The target is an (S)-ureidoglycine aminohydrolase cupin domain-containing protein from Actinomycetota.

Target sequence: MQTSGYTMWSGENSSEAGIWECTAGPSYWSLEQNEFVHILSGSMTVTPDDGDSFFAGPGVTFLVPVGWKGTWDIHETLRKLYVLF

Starting nanobody, numbered sequentially along the chain: EVQLVESGGGVVQPGGSLRLSCVASRIIFILRMMAWYRQTPGNQRDWLATIIGLRARNYADSVKGRFTVSRDNAKNTVYLQMNSLRPEDTALYYCRDDELGYWGQGTLVTVSS

Structure prediction before any mutation:
């Protein structure tokens, strides 16, 4: 797996917006900020530690609240637009 | 031009801990998306962890729960705290700037009894 990205904006209270890209494979996320996510390309299955899996492909938008933990299983190189706040 | 310098590698016994540092020596802008990789001889570099912003952290399954990525923006430094080290963690450890694609030169970690 490889990650890359570009920060478009940084604001106060450690908020930021950007583009993130990751090649196929599973990884574990731990968020101590809220994250708004919009999928630009690729696809994945998201499995929260305490909930049911859901699929995210291009055009899908979802919010990951602060304290969220879970697995992102990327099927095709994922590119997302995100906002951390 | 950005130079990334890793440090903190060394020889440690199984079950031990090390903290790696990655310092950016010349930065045009603040480090925001940083990653740690490791490499064993004859293999590709394996991704370990990424930090986006201050506290959005992502880990490979092989290291979750044992390794923690963090940053100190005042020092232009990213850290990898490695706990419960195992012989299979022996590798050359690299940091990478995910925005600019720069790699450090690596720091060697050896876990042996």
């Amino acid at each position: 797996m490889q990650t890359s990205g570009y920060t478009m904006w940084s604001g106060e209270n450690s908020s930021e917006a950007g583009i993130w890209e990751c090649t196929a494979g599973p990884s574990y996320w731990s968020l101590e900020q809220n994250e708004f996510v919009h999928i630009l390309s690729g696809s994945m299955t998201v499995t929260p530690d305490d909930g049911d899996s859901f699929f995210a492909g291009p055009g899908v938008t979802f919010l990951v609240p602060v304290g969220w933990k879970g697995t992102w299983d990327i099927h095709e190189t994922l590119r997302k637009l995100y906002v951390l706040f | 031009e950005v130079q990334l310098v890793e440090s903190g590698g060394g020889v440690v016994q199984p079950g031990g801990s090390l903290r790696l540092s990655c310092v950016a020596s010349r930065i045009i802008f603040i480090l925001r998306m940083m990653a740690w990789y490791r490499q064993t001889p004859g293999n590709q570099r394996d991704w370990l962890a990424t930090i986006i912003g201050l506290r959005a952290r992502n880990y490979a399954d092989s290291v979750k729960g044992r390794f923690t990525v963090s940053r100190d923006n005042a020092k232009n430094t990213v850290y990898l705290q490695m706990n419960s080290l195992r012989p299979e963690d022996t590798a050359l450890y690299y940091c990478r700037d995910d925005e600019l694609g720069y790699w450090g030169q690596g720091t060697l970690v050896t876990v042996s009894s």

All structures and binding effects here are computed, and none has been measured.

Q: Is the R32H+N58W+Y59S variant a stronger or weaker binder than the starting design?

A: Weaker, by prediction. In the starting binder, Arg32 of CDR1 hydrogen-bonds to target Ser10. In CDR2, Asn58 hydrogen-bonds to target Ser27 and rests against target Trp29, while Tyr59 pairs its backbone with target Tyr28. The variant cannot be placed reliably, so no single mutation can be blamed.

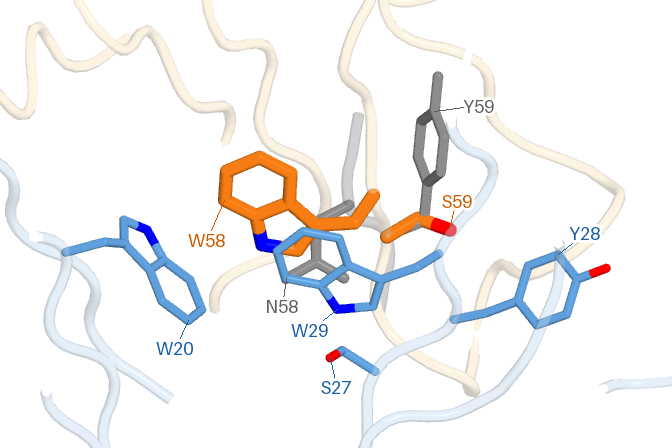
N58W and Y59S near target Ser27, Tyr28 and Trp29, with old side chains gray, new ones orange and target residues blue. Only one of the repeated predictions is pictured each time, with dashes for its possible hydrogen bonds; the description keeps to bonds found in a majority of the models.

Q: How does R55G+L100R alter the way the binder recognises the target?

A: Predicted recognition improves greatly, and this becomes the running best. Binder Arg55 in CDR2 has a backbone hydrogen bond to target Glu32. Glycine keeps it and adds another to target Gln33, while binder Ile52 gains contact with target Leu84. Glycine's flexibility may let the loop settle closer. CDR3 position 100 makes no lasting contact as either residue, though its share of the gain is untested.

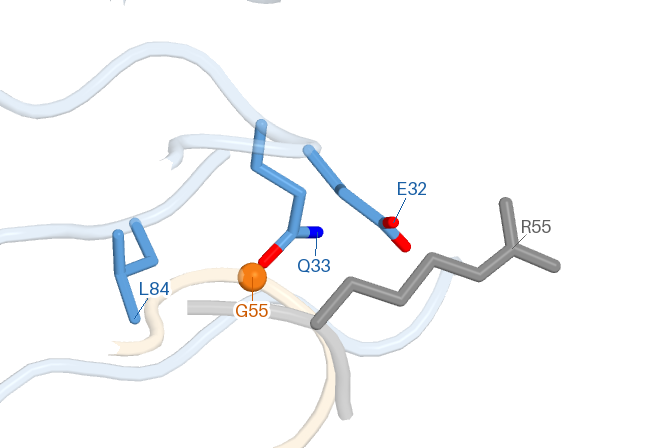
R55G with target Glu32, Gln33 and Leu84.

Q: Does R32L+G53L reduce the binder's affinity for the target?

A: Yes, predicted affinity falls sharply, and no dependable complex emerges. Leucine cannot reproduce binder Arg32's hydrogen bond to target Ser10. It also adds bulk at CDR2 position 53, where glycine only grazes target Glu16. Either change could be responsible.

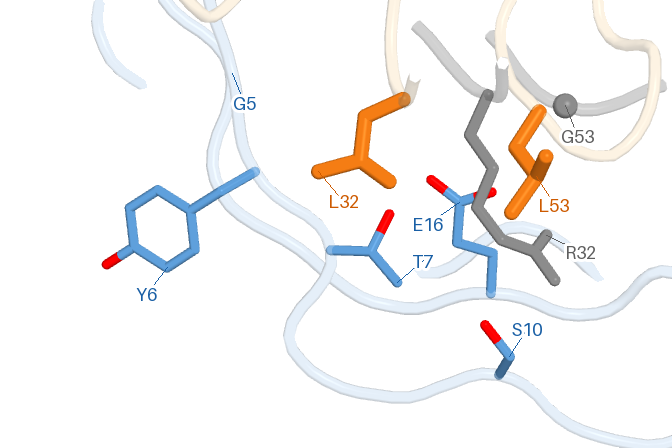
R32L and G53L with target Thr7, Ser10 and Glu16.

Q: Is there any binding benefit from I52M+G53N+R57H?

A: None. It is a large predicted liability. Binder Ile52 sits among target Trp20, Trp29, Tyr82 and Leu84, and binder Arg57 forms a salt bridge with target Glu32. Methionine may fit that hydrophobic patch less well, and histidine is shorter than arginine and mostly uncharged. With Gly53 also replaced and the binding mode uncertain, these remain guesses.

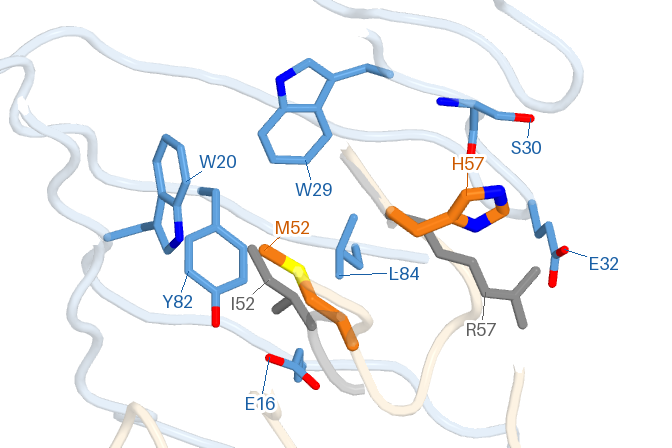
I52M and R57H with target Trp20, Trp29, Glu32 and Tyr82.

Q: How would you characterise the effect of A56I on binding?

A: Strongly unfavourable in the prediction. Binder Ala56 in CDR2 lies against target Trp29 and Leu84, and isoleucine reaches target Leu31 as well. However, binder Ile52 loses target Trp29 and Leu84, and binder Gly55 loses its bond to target Gln33. The larger, branched side chain seems to prop the loop away, costing more than it adds.

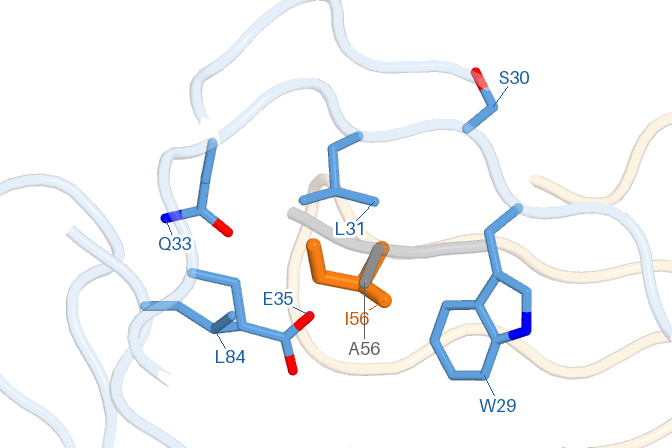
A56I with target Trp29, Leu31 and Leu84.

Q: If T50F+N58H were the only difference from the running best, would binding remain the same?

A: No, it is predicted to drop steeply. In the binder's CDR2, Phe50 presses on target Thr3 and Trp20, which threonine only brushes. His58 trades a hydrogen bond to target Ser27 for one to target Trp29. Meanwhile, binder Ile52 loses both target tryptophans and binder Ala56 loses target Trp29, suggesting that the new rings displace useful packing.

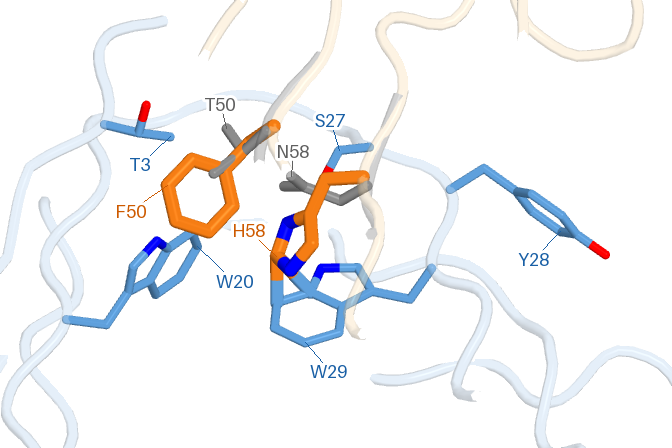
T50F and N58H with target Thr3, Trp20, Ser27 and Trp29.

Q: Is the L54T+N58Q+E99F variant a stronger or weaker binder than the running best?

A: Neither. It is predicted to be about on par and is not kept. Binder Gln58 retains the hydrogen bond to target Ser27 and reaches target Trp20, while binder Thr50 gains a bond to target Thr3. Against that, binder Thr54 loosens the contact with target Ser14, and Phe99 in CDR3 gives up glutamate's hydrogen bonds to target Thr7. Gains and losses may cancel.

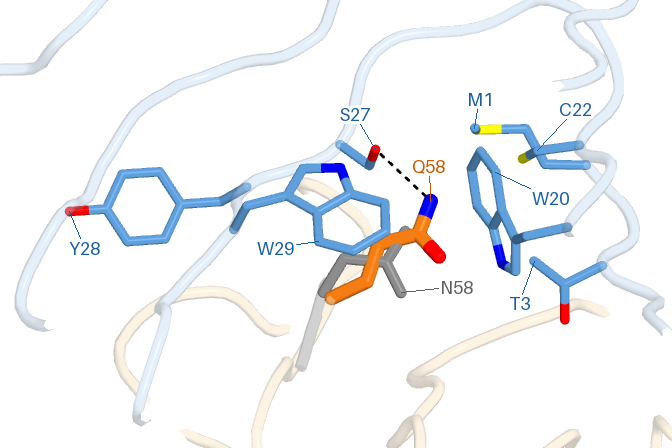
N58Q with target Trp20, Ser27 and Trp29.

Q: How does M33Q+I52V+R96N alter the way the binder recognises the target?

A: Predicted recognition worsens greatly, with no trustworthy placement. Binder Met33 in CDR1 lies against target Gly5 and Tyr82, and Arg96 in CDR3 hydrogen-bonds to the backbone of target Thr3. The mutations make the first polar, shorten the second and trim Ile52 in its hydrophobic patch. Their separate costs are unknown.

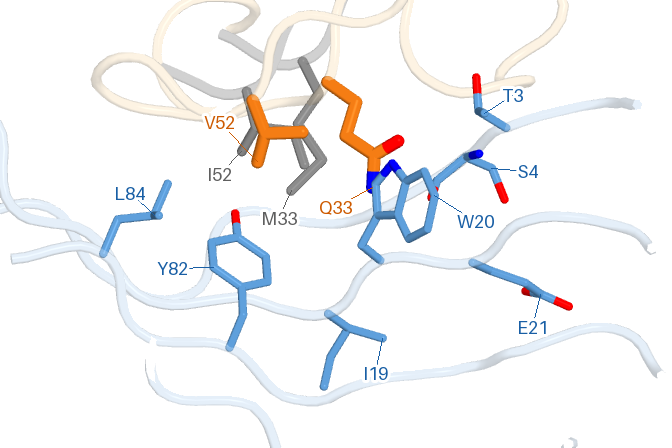
I52V and M33Q laid onto the earlier design's pose, with target Trp20, Tyr82 and Leu84.

Q: Does G53A+R57D reduce the binder's affinity for the target?

A: Yes, computed affinity falls a long way, and the binder's position becomes uncertain. Aspartate replaces binder Arg57's salt bridge partner charge with a negative one that probably repels target Glu32. Yet every variant replacing binder Gly53 has fared badly, so the alanine may contribute too.

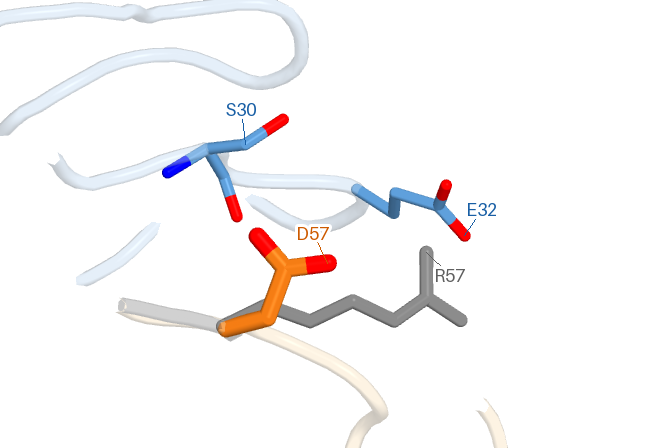
R57D laid onto the earlier design's pose, with target Ser30 and Glu32.

Q: Is there any binding benefit from R57K?

A: No predicted benefit and no harm, so arginine stays. The binder's lysine preserves both the salt bridge to target Glu32 and the backbone hydrogen bond to target Ser30. Either long, positive side chain appears to serve, and a lost contact between binder Asp61 and target Pro26 seems to matter little.

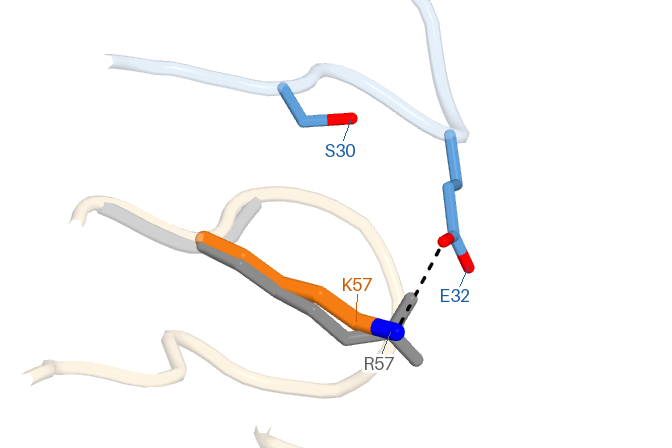
R57K with target Ser30 and Glu32.

Q: How would you characterise the effect of N58G on binding?

A: Favourable: predicted binding improves, making this the running best. The binder gives up its hydrogen bond from position 58 to target Ser27, and glycine only skims target Tyr28 and Trp29. Binder Thr50, however, now meets target Trp29. Making room around that ring may be worth more than the hydrogen bond.

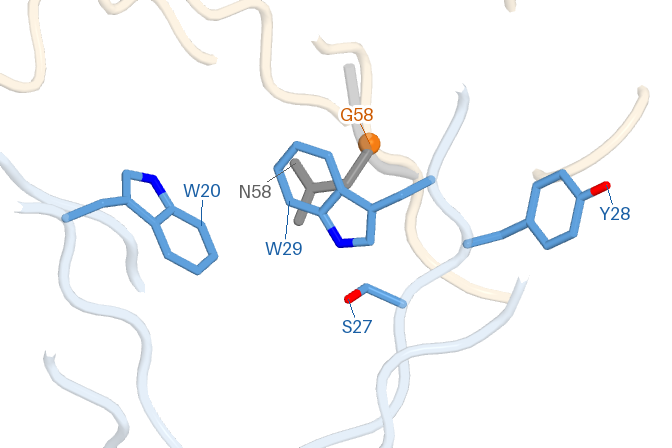
N58G with target Ser27, Tyr28 and Trp29.

Q: If A35P+Y59F+E99L were the only difference from the running best, would binding remain the same?

A: No, it is expected to decrease. Binder Phe59 keeps the backbone bond to target Tyr28, and CDR1 position 35 remains marginal to the interface. Binder Leu99 loses glutamate's hydrogen bonds to target Thr7, although binder Leu31 picks one up. Since E99F loses those bonds in a neutral step, their loss is an incomplete explanation. Proline may also strain the binder's backbone.

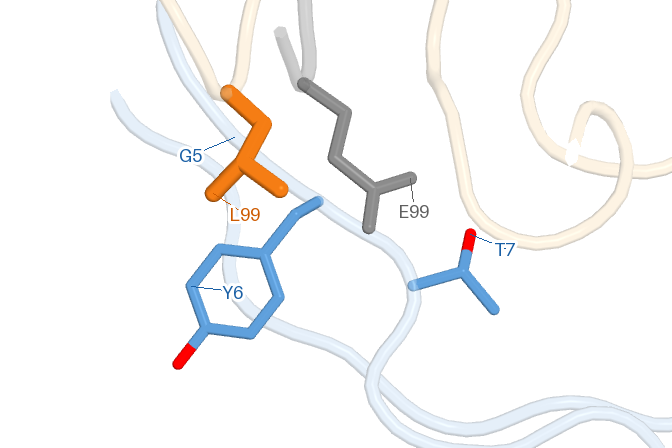
E99L with target Tyr6 and Thr7.

Q: Is the A56M+G58L+D98Y variant a stronger or weaker binder than the running best?

A: Much weaker in the prediction, with no reliable arrangement. Binder positions 56 and 58 both grow beside target Trp29, where space seems limited. In CDR3, tyrosine replaces Asp98, which hydrogen-bonds to target Thr3 and pairs its backbone with target Gly5. Crowding and lost polar contacts are both plausible causes.

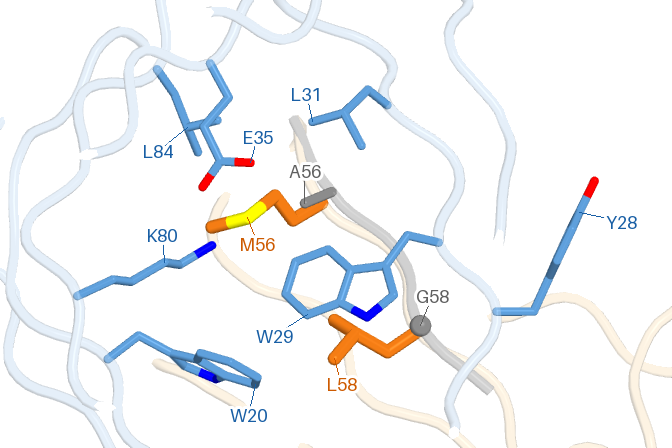
A56M and G58L with target Tyr28, Trp29 and Leu84.

Q: How does T50I+G58K alter the way the binder recognises the target?

A: Modelled recognition becomes far worse, and the complex is poorly defined. Binder Thr50 and Gly58 both border target Trp29, and both are enlarged. Crowding is a reasonable inference, but size at 58 cannot be the whole story, since glutamine is tolerated in an earlier step.

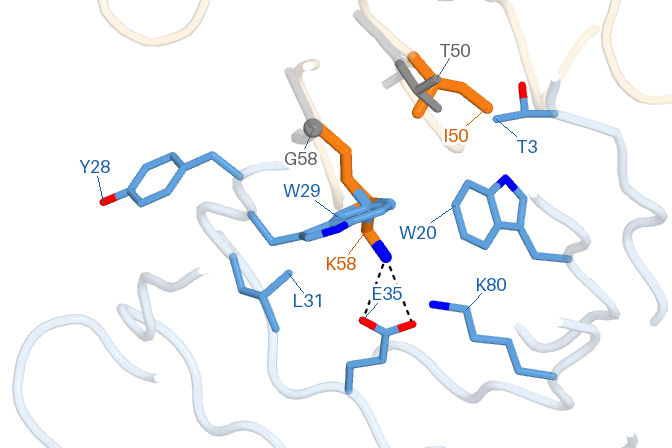
T50I and G58K with target Thr3, Trp20 and Trp29.

Q: Does G55N reduce the binder's affinity for the target?

A: Yes, predicted affinity decreases greatly. Binder Asn55 keeps the backbone bond to target Glu32 but loses the one to target Gln33, and binder Ile52 parts from target Leu84. This resembles the starting state with arginine. As a lone mutation, it shows that glycine itself matters here, probably by allowing a closer backbone fit.

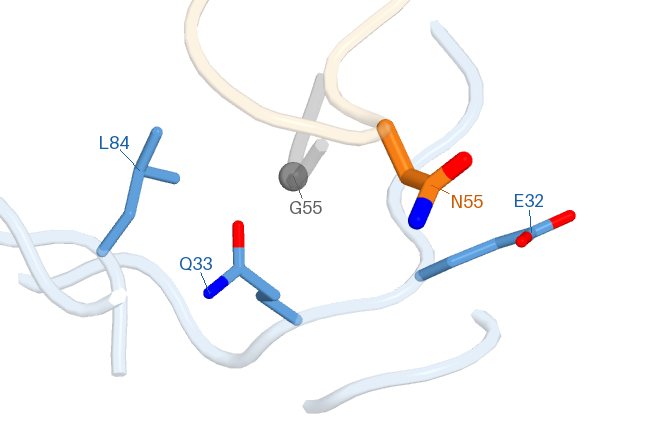
G55N with target Glu32, Gln33 and Leu84.

Q: Is there any binding benefit from M34A+L54I+G58A?

A: Yes, a predicted benefit, and the mutations are kept. Binder Ile54 holds on to target Ser14 and adds target Gln33. Binder Ala58 sets its methyl group against target Trp29 as binder Thr50 lets go of that ring. CDR1 position 34 has no persistent contact before or after. The snugger CDR2 packing may explain the gain, but no mutation is isolated.

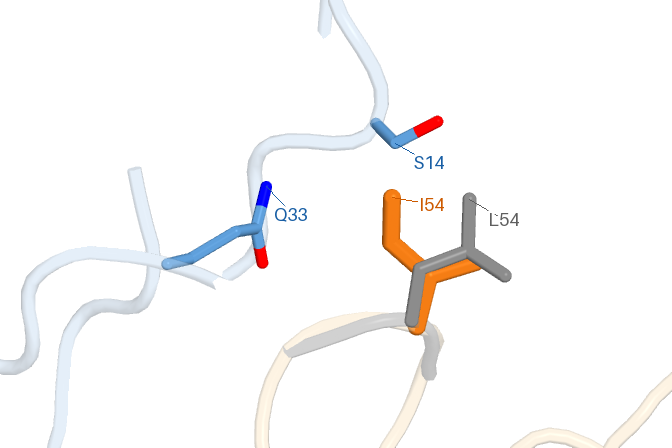
L54I with target Ser14 and Gln33.

This last variant is the best overall. It carries M34A+L54I+R55G+N58A+L100R and is predicted to bind far better than the start, with a confidently modelled interface.

Final sequence: EVQLVESGGGVVQPGGSLRLSCVASRIIFILRMAAWYRQTPGNQRDWLATIIGIGARAYADSVKGRFTVSRDNAKNTVYLQMNSLRPEDTALYYCRDDERGYWGQGTLVTVSS

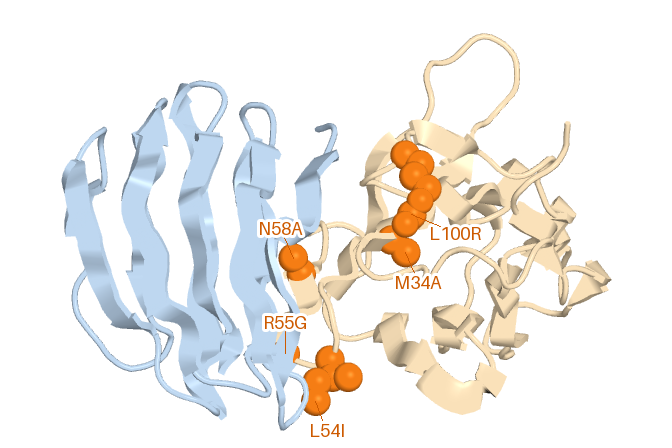
The whole final complex, with the target pale blue, the binder pale orange and side chains that differ from the start as orange spheres.

The predictions favour a binder whose CDR2 lies close against the target. Binder positions 55, 57 and 59 make backbone hydrogen bonds along target Tyr28 to Gln33, and 55 does best as glycine. Binder Ile52 supplies hydrophobic packing against target Trp20, Trp29, Tyr82 and Leu84, with Ile54 beside target Ser14 and Gln33. Next to target Trp29, small residues are preferred: alanine at binder position 56, and alanine or glycine at 58. Arginine and lysine both suit binder position 57, although the salt bridge is not evident in the final model.

The rest of the interface stays as it starts. Binder Arg32, Arg96, Asp98 and Glu99 provide polar contacts along target Thr3 to Ser10, supported by Met33 and framework Tyr37 and Trp47, though none is tested alone. The clearest things to avoid are a side chain at binder position 55 and extra bulk at 56. Replacing Gly53, enlarging Thr50 and putting a negative charge at 57 also look risky, on evidence from combined mutations only.